The starting design was a 63-residue helical minibinder modelled against HybE, a [NiFe]-hydrogenase assembly chaperone from Betaproteobacteria.

Target sequence: MNTTEPARGAALELLFKKIACTRMRDVPVHNPALRVQAIGFAPVPDEPEMLLGVLVTPWFMNLVRLPAQACLPGATLLTNGNKGKRAVGPQSFEFVGAFEPDVGAFEVCSLFSPMFEFANHAAAADTASEILRLLRTTVTSTVSTVPTLPSRRGFLFGRGTQATQAQA

Starting binder sequence: SIQEIRKKYYEKYPEYYEEAKKILKENFELLKERLPGIKEEDLDNPALIDFYRNELLMIINER

Backbone model:
Amino acid sequence: MNTTEPARGAALELLFKKIACTRMRDVPVHNPALRVQAIGFAPVPDEPEMLLGVLVTPWFMNLVRLPAQACLPGATLLTNGNKGKRAVGPQSFEFVGAFEPDVGAFEVCSLFSPMFEFANHAAAADTASEILRLLRTTVTSTVSTVPTLPSRRGFLFGRGTQATQAQA
Amino acid sequence: SIQEIRKKYYEKYPEYYEEAKKILKENFELLKERLPGIKEEDLDNPALIDFYRNELLMIINER
């Protein structure tokens, strides 16, 4: 059975593989050990028509809100460059609206940029999967193990975006 | 090596956080053409600056 999660994540992945070869071809700040991969796209529990997943690239890793069906920006989705807070698990993250004809409107939150801390693609993909697992765990995690990825987990759940800028 | 790539990046593009804000502000009009919703105060928000820097790099590289 073909689900919308694999099809939509695959479409986003294909788009960014094209972008990697075109718009970002000559951008020098990349990790050559990495490739483009869409990871873990699955429905948001409170928003069945919205998928959440992570896009890994050699230049950045983004948390992505991606509609299950391609649509235009508008009432429920941020238009290009507009910002809005979105609840993801127990926390609220700032997302920015984006649009590409091949996938429609989507929203992004930066997790890592640049990607130099990842020794290989598997490490980046494992981190993406871990982030999604933590965001999808119950609203309150009384058994939260802060030191699993202390600097990364800390800035993701508490002051993540500020900590991302401060962590090198 | 990754460290050599990062050094080469600094020679063409400013340091990720401290210099990134300056370059983003200097090129705000290019960003706004691509991202009409952006405001100048957004460039001081650590939650957004990574996304804006990557967008600017793509814009510059296309030209």
């Amino acid at each position: 059975m073909n689900t919308t999660e694999p099809a939509r994540g695959a479409a986003l992945e294909l788009l960014f593989k094209k972008i990697a070869c075109t718009r970002m071809r000559d951008v020098p700040v990349h990790n050559p050990a990495l490739r483009v991969q869409a990871i873990g796209f699955a429905p948001v529990p409170d928003e069945p028509e919205m998928l959440l997943g992570v896009l890994v690239t050699p230049w950045f890793m983004n948390l992505v809100r991606l509609p299950a069906q391609a649509c235009l920006p508008g009432a429920t989705l941020l238009t290009n460059g507009n910002k809005g807070k979105r609840a993801v698990g127990p926390q609220s993250f700032e997302f920015v609206g984006a649009f590409e004809p091949d996938v429609g409107a989507f929203e992004v939150c930066s997790l890592f940029s640049p990607m130099f801390e990842f020794a290989n693609h598997a490490a980046a993909a494992d981190t993406a999967s871990e982030i999604l697992r933590l965001l999808r765990t119950t609203v309150t995690s009384t058994v939260s193990t802060v030191p699993t990825l202390p600097s990364r987990r800390g800035f993701l759940f508490g002051r993540g975006t500020q900590a991302t800028q401060a962590q090198a | 090596s990754i460290q050599e790539i990062r050094k080469k990046y600094y020679e063409k593009y400013p340091e990720y956080y401290e210099e990134a804000k300056k370059i983003l502000k200097e090129n705000f009009e290019l960003l706004k053409e691509r991202l009409p919703g952006i405001k100048e105060e957004d460039l001081d928000n650590p939650a957004l600056i990574d996304f804006y820097r990557n967008e600017l790099l793509m814009i510059i590289n296309e030209r």

All structures and binding changes described here were predicted by computation, and none was observed experimentally.

The binder rested mainly on its fourth helix, where Phe51 lay against target Val96 and Val108, Met58 met target Met24, and Asn61 and Glu62 engaged target Arg23. A binder loop, Leu35 to Gly37, lay along target Asn80, while binder Asp42 formed a salt bridge with target Lys83. This design served as the first running best.

The first trial, M58K, was predicted to impair binding severely. Binder Met58 had rested against Met24 in a target helix, and the lysine variant could not be placed reliably. A charged amine was probably a poor partner for that nonpolar side chain.

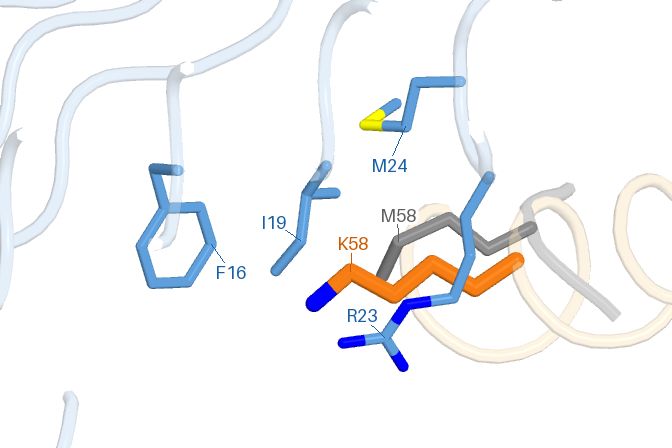
M58K overlaid on the earlier pose, with the old side chain in gray, the new one in orange, and target Phe16, Ile19, Arg23 and Met24 in blue. Throughout, dashed lines are the polar contacts of just the one model drawn; the text counts only contacts that most of the models share.

D42H was also predicted to impair binding greatly. The binder's aspartate had paired with target Lys83, whereas the variant had no dependable pose. Histidine is mostly uncharged at neutral pH and presumably could not replace the salt bridge.

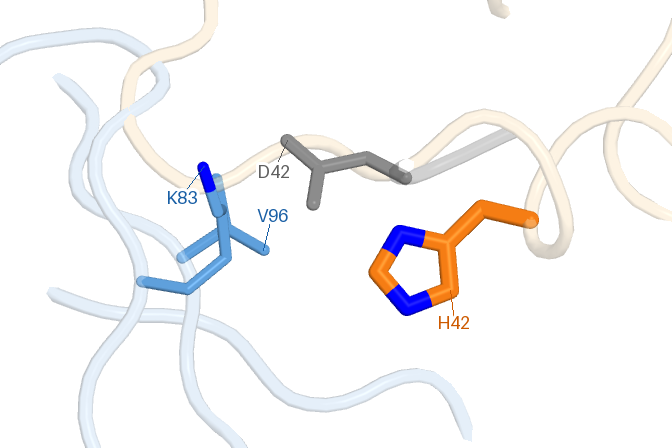
D42H overlaid on the earlier pose, beside target Lys83 and Val96.

In the binder loop, G37K was predicted to impair binding. The backbone of Gly37 had hydrogen-bonded to target Lys83 and to the backbone of target Asn80, and with lysine the binder's placement became uncertain. Glycine allows backbone angles that other residues resist, which these bonds may have required.

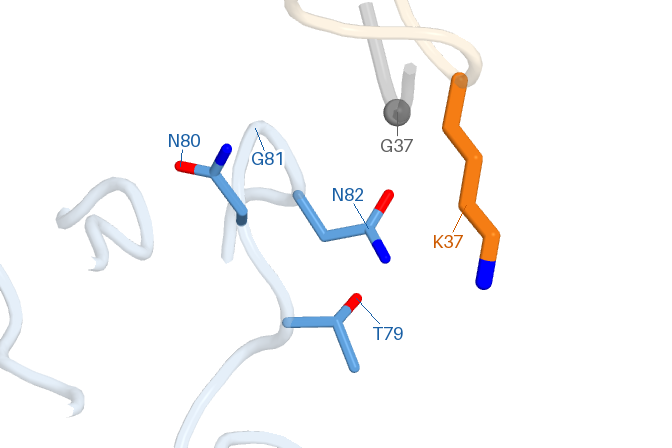
G37K with target Thr79, Asn80, Gly81 and Asn82.

Y17N, in the second helix, was predicted to impair binding sharply. Binder Tyr17 had no consistent target contact in the starting design, and the variant gave no reliable pose, so the contacts did not explain the loss. The ring may have supported the binder's own fold.

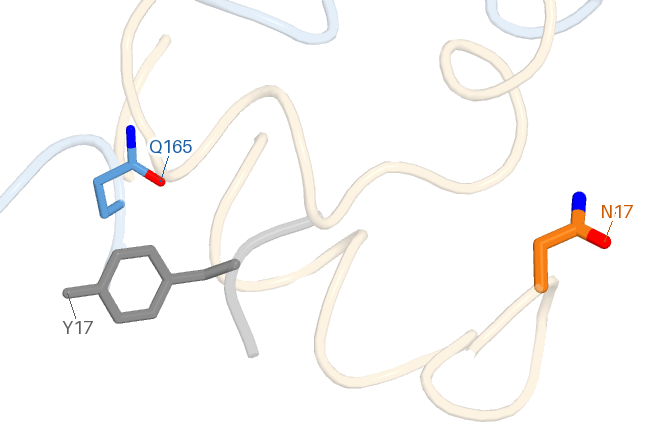
Y17N overlaid on the earlier pose, with target Gln165.

With M58Q, binding was again predicted to be greatly impaired. No trustworthy arrangement replaced the one in which binder Met58 touched target Met24. Since neutral glutamine failed as lysine had, the likely problem was lost hydrophobic character more than charge alone.

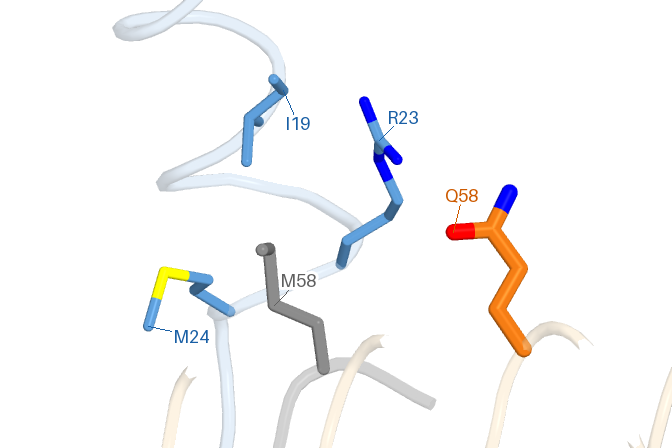
M58Q overlaid on the earlier pose, near target Ile19, Arg23 and Met24.

D42S was predicted to impair binding by a wide margin. Serine removed the carboxylate that had paired with target Lys83, and the binder's position was left unresolved. Both a small and a bulky replacement had now fared badly, suggesting that the negative charge mattered.

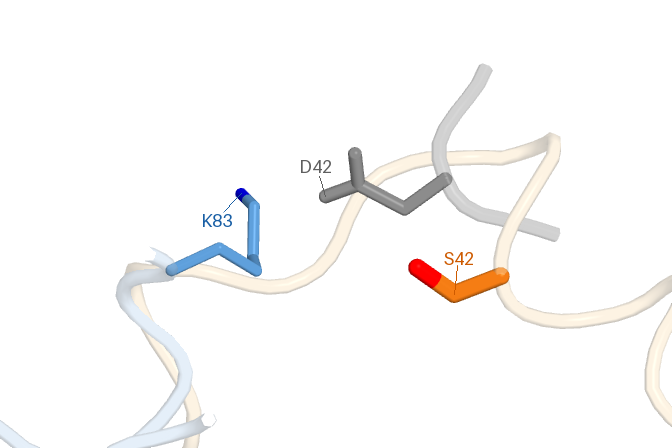
D42S overlaid on the earlier pose, next to target Lys83.

The mutation Y16Q was predicted to impair binding heavily. Binder Tyr16 had made no lasting contact with the target, and the variant could not be positioned with confidence. As with the neighbouring tyrosine, no lost contact accounted for the result.

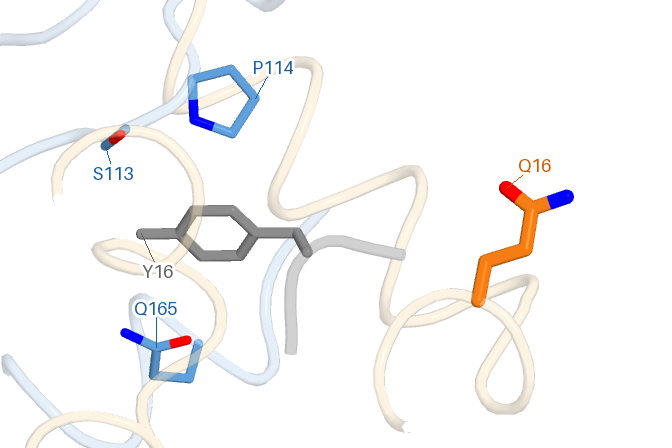
Y16Q overlaid on the earlier pose, with target Ser113, Pro114 and Gln165.

R53F, in the fourth helix, was predicted to improve binding greatly and was carried forward in the new running best. Neither arginine nor phenylalanine at this position held a steady contact with the target. The binder shifted, however, and its first helix engaged: Ile2 settled against target Phe93 and Leu135, and Gln3 hydrogen-bonded to the backbone of target Ser92. The benefit therefore seemed indirect, perhaps because the aromatic ring changed how the binder's helices packed together.

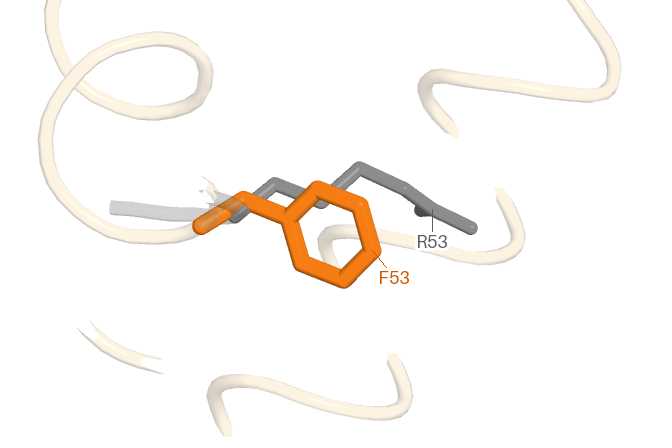
R53F, with no target residue near enough to be drawn.

Against this new running best, I5V was predicted to impair binding severely. Binder Ile5 had touched target Phe112 and Phe157, but valine kept neither contact. Binder Tyr13 also lost its hold on target Pro114 and Glu117, although binder Tyr9 gained contact with that proline. Valine is only one carbon smaller, so the reach of isoleucine appeared to matter at this aromatic patch.

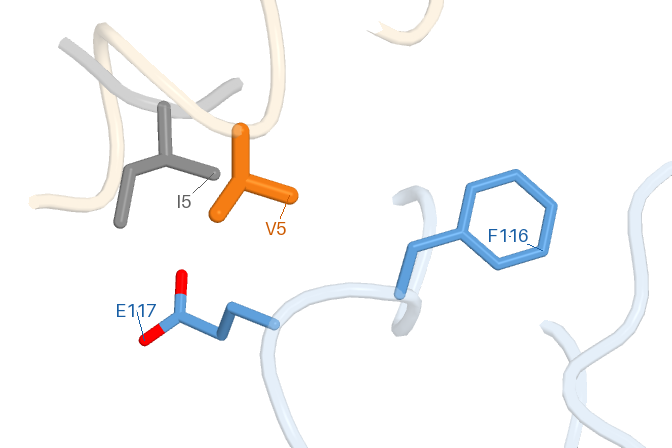
I5V with the old binder overlaid on the new pose, showing target Phe116 and Glu117.

I2S was likewise predicted to impair binding greatly. Binder Ile2 had nestled against target Phe93 and Leu135, and the serine variant found no well-defined position. A short polar side chain probably could not cover that hydrophobic surface.

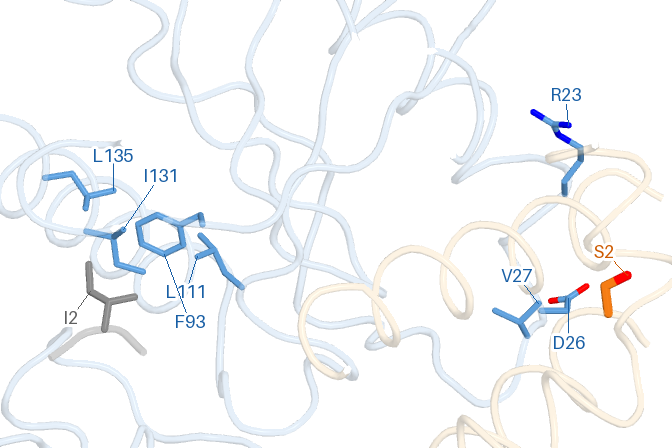
I2S overlaid on the earlier pose, with target residues including Phe93, Leu111, Ile131 and Leu135.

For L48Y, the prediction was that binding would be strongly impaired. In the running best, binder Leu48 lay against target Lys83, and with tyrosine the pose became unreliable. The larger ring may have crowded a lysine that binder Gly37 and Asp42 also engaged.

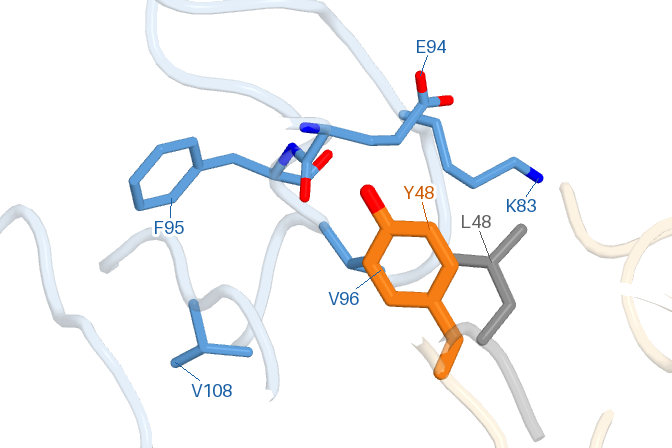
L48Y overlaid on the earlier pose, among target Lys83, Glu94, Phe95, Val96 and Val108.

L35Q was predicted to impair binding substantially. Binder Leu35 had touched target Asn80 and Gly81, while glutamine kept only Gly81 and hydrogen-bonded to its backbone. The pose shifted, and binder Ile5, Lys12 and Tyr13 lost contacts with target Phe112, Glu117 and Pro114, respectively. The new hydrogen bond apparently did not make up for the disruption elsewhere.

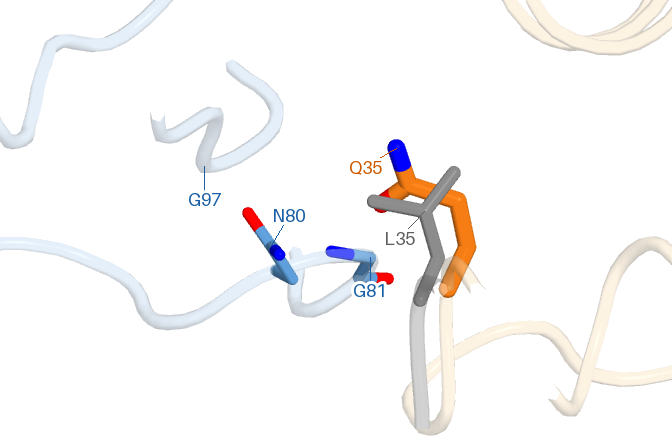
L35Q beside target Asn80, Gly81 and Gly97.

At the same position, L35F was predicted to leave binding essentially unchanged, and the running best kept its leucine. Phenylalanine preserved the contacts with target Asn80 and Gly81. Binder Arg6 gained contact with target Phe93, while binder Gly37 lost its backbone hydrogen bond to target Asn80. Taken with the glutamine result, this suggested that nonpolar character mattered more here than exact shape.

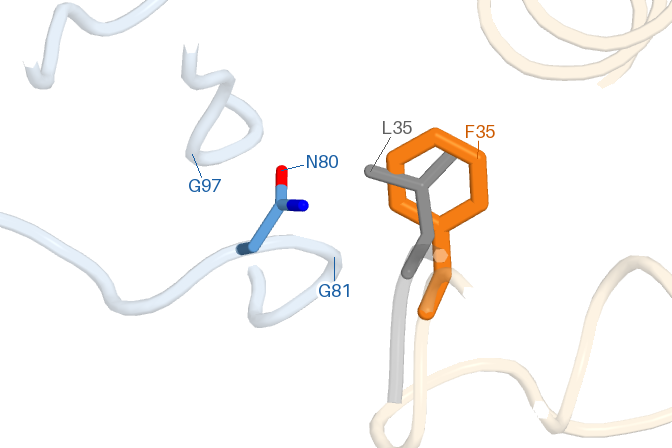
L35F beside target Asn80, Gly81 and Gly97.

Y17E was predicted to impair binding drastically. In the running best, binder Tyr17 now hydrogen-bonded to the backbone of target Ser113, and the glutamate variant had no clear placement. Asparagine had failed here before that bond was present, so the aromatic ring itself was probably important too.

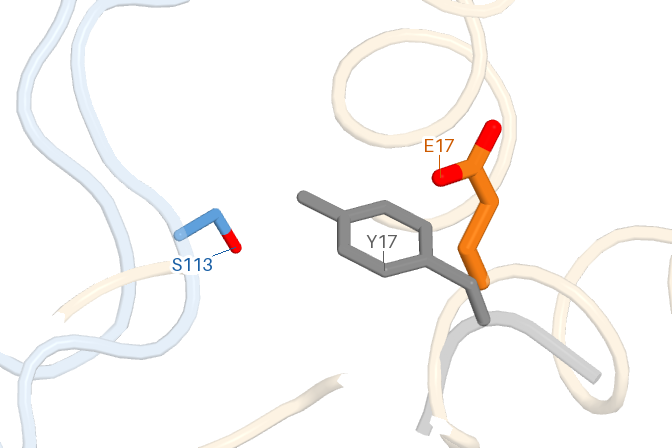
Y17E overlaid on the earlier pose, next to target Ser113.

In the first helix, K12F was predicted to impair binding greatly. Binder Lys12 had formed a salt bridge with target Glu117, and no dependable pose emerged for the variant. Phenylalanine cannot pair with a carboxylate, which plausibly explained the loss.

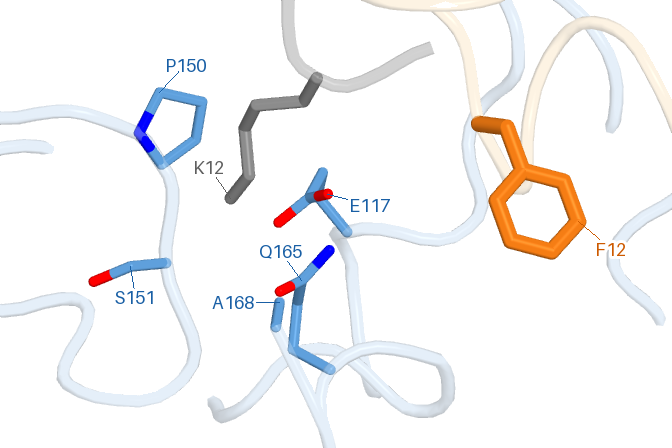
K12F overlaid on the earlier pose, with target Glu117, Pro150, Ser151, Gln165 and Ala168.

K8L, a helical turn away, was predicted to impair binding severely. Binder Lys8 had no persistent partner on the target and the variant's placement was uncertain, so the contacts offered no explanation.

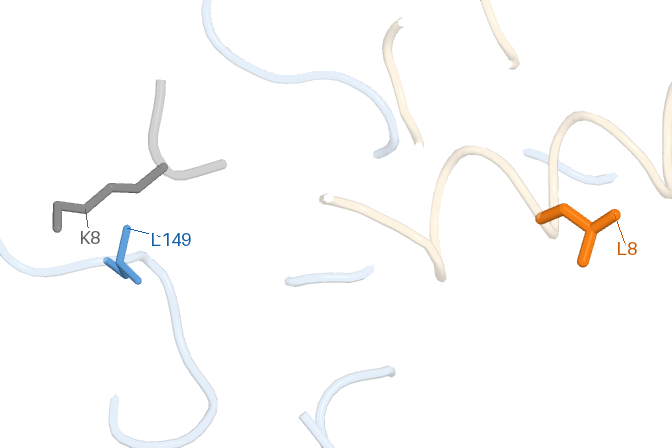
K8L overlaid on the earlier pose, with target Leu149.

D50P was predicted to improve binding and joined R53F in the running best. Binder Asp50 had touched target Ser110 and Ser113 and hydrogen-bonded to the former, and proline stayed against both serines without that bond. Elsewhere, binder Gln3 gained a backbone hydrogen bond to target Gln91, and binder Arg6 and Tyr13 gained contact with target Phe93 and Phe116, respectively. In exchange, binder Asn54 lost its contact with target Trp59 and its hydrogen bond to Ser113, and binder Leu57 left target Met24. Proline can suit the first turn of a helix, and its rigidity may have favored a seating that brought the first helix closer.

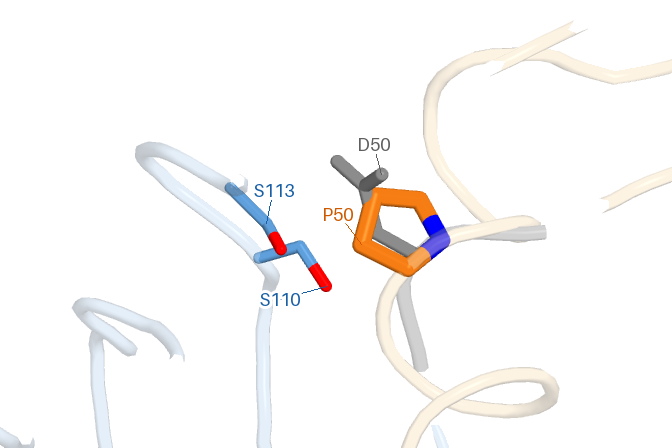
D50P beside target Ser110 and Ser113.

The best design overall was D50P/R53F, which was predicted to bind far better than the starting design and had a confidently modelled interface.

Final binder sequence: SIQEIRKKYYEKYPEYYEEAKKILKENFELLKERLPGIKEEDLDNPALIPFYFNELLMIINER

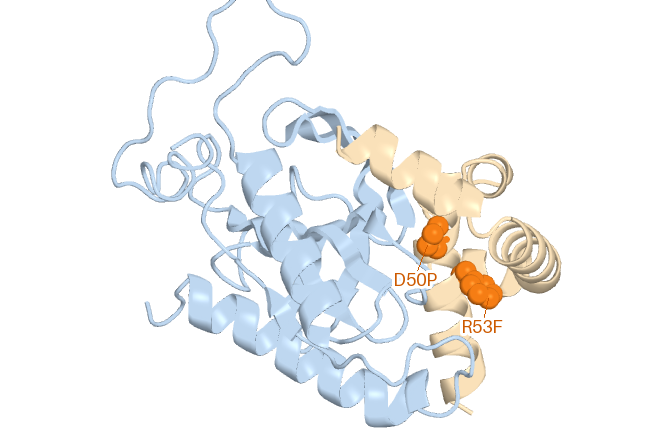
The whole final complex, with the target in pale blue, the binder in pale orange, and the D50P/R53F side chains as orange spheres.

Taken together, the predictions favored nonpolar binder side chains on the target's hydrophobic patches: Ile2 against Phe93, Ile131 and Leu135, Ile5 against Phe112, and Met58 against Ile19 and Met24. Binder Phe51 covered target Val96, Ala98 and Val108, though it was never varied. They also favored complementary charges, with binder Asp42 facing target Lys83 and binder Lys12 facing target Glu117, and they favored binder Tyr16 and Tyr17 beside target Ser113. The binder loop did best with glycine at 37 and leucine or phenylalanine at 35, and the fourth helix with proline at 50 and phenylalanine at 53, even though the latter had no steady target contact.

The predictions argued against shortening the hydrophobic anchors or making them polar, removing either tested salt bridge, and enlarging binder Leu48 to tyrosine. They also cautioned against treating a binder residue such as Lys8 as free to change merely because it did not touch the target.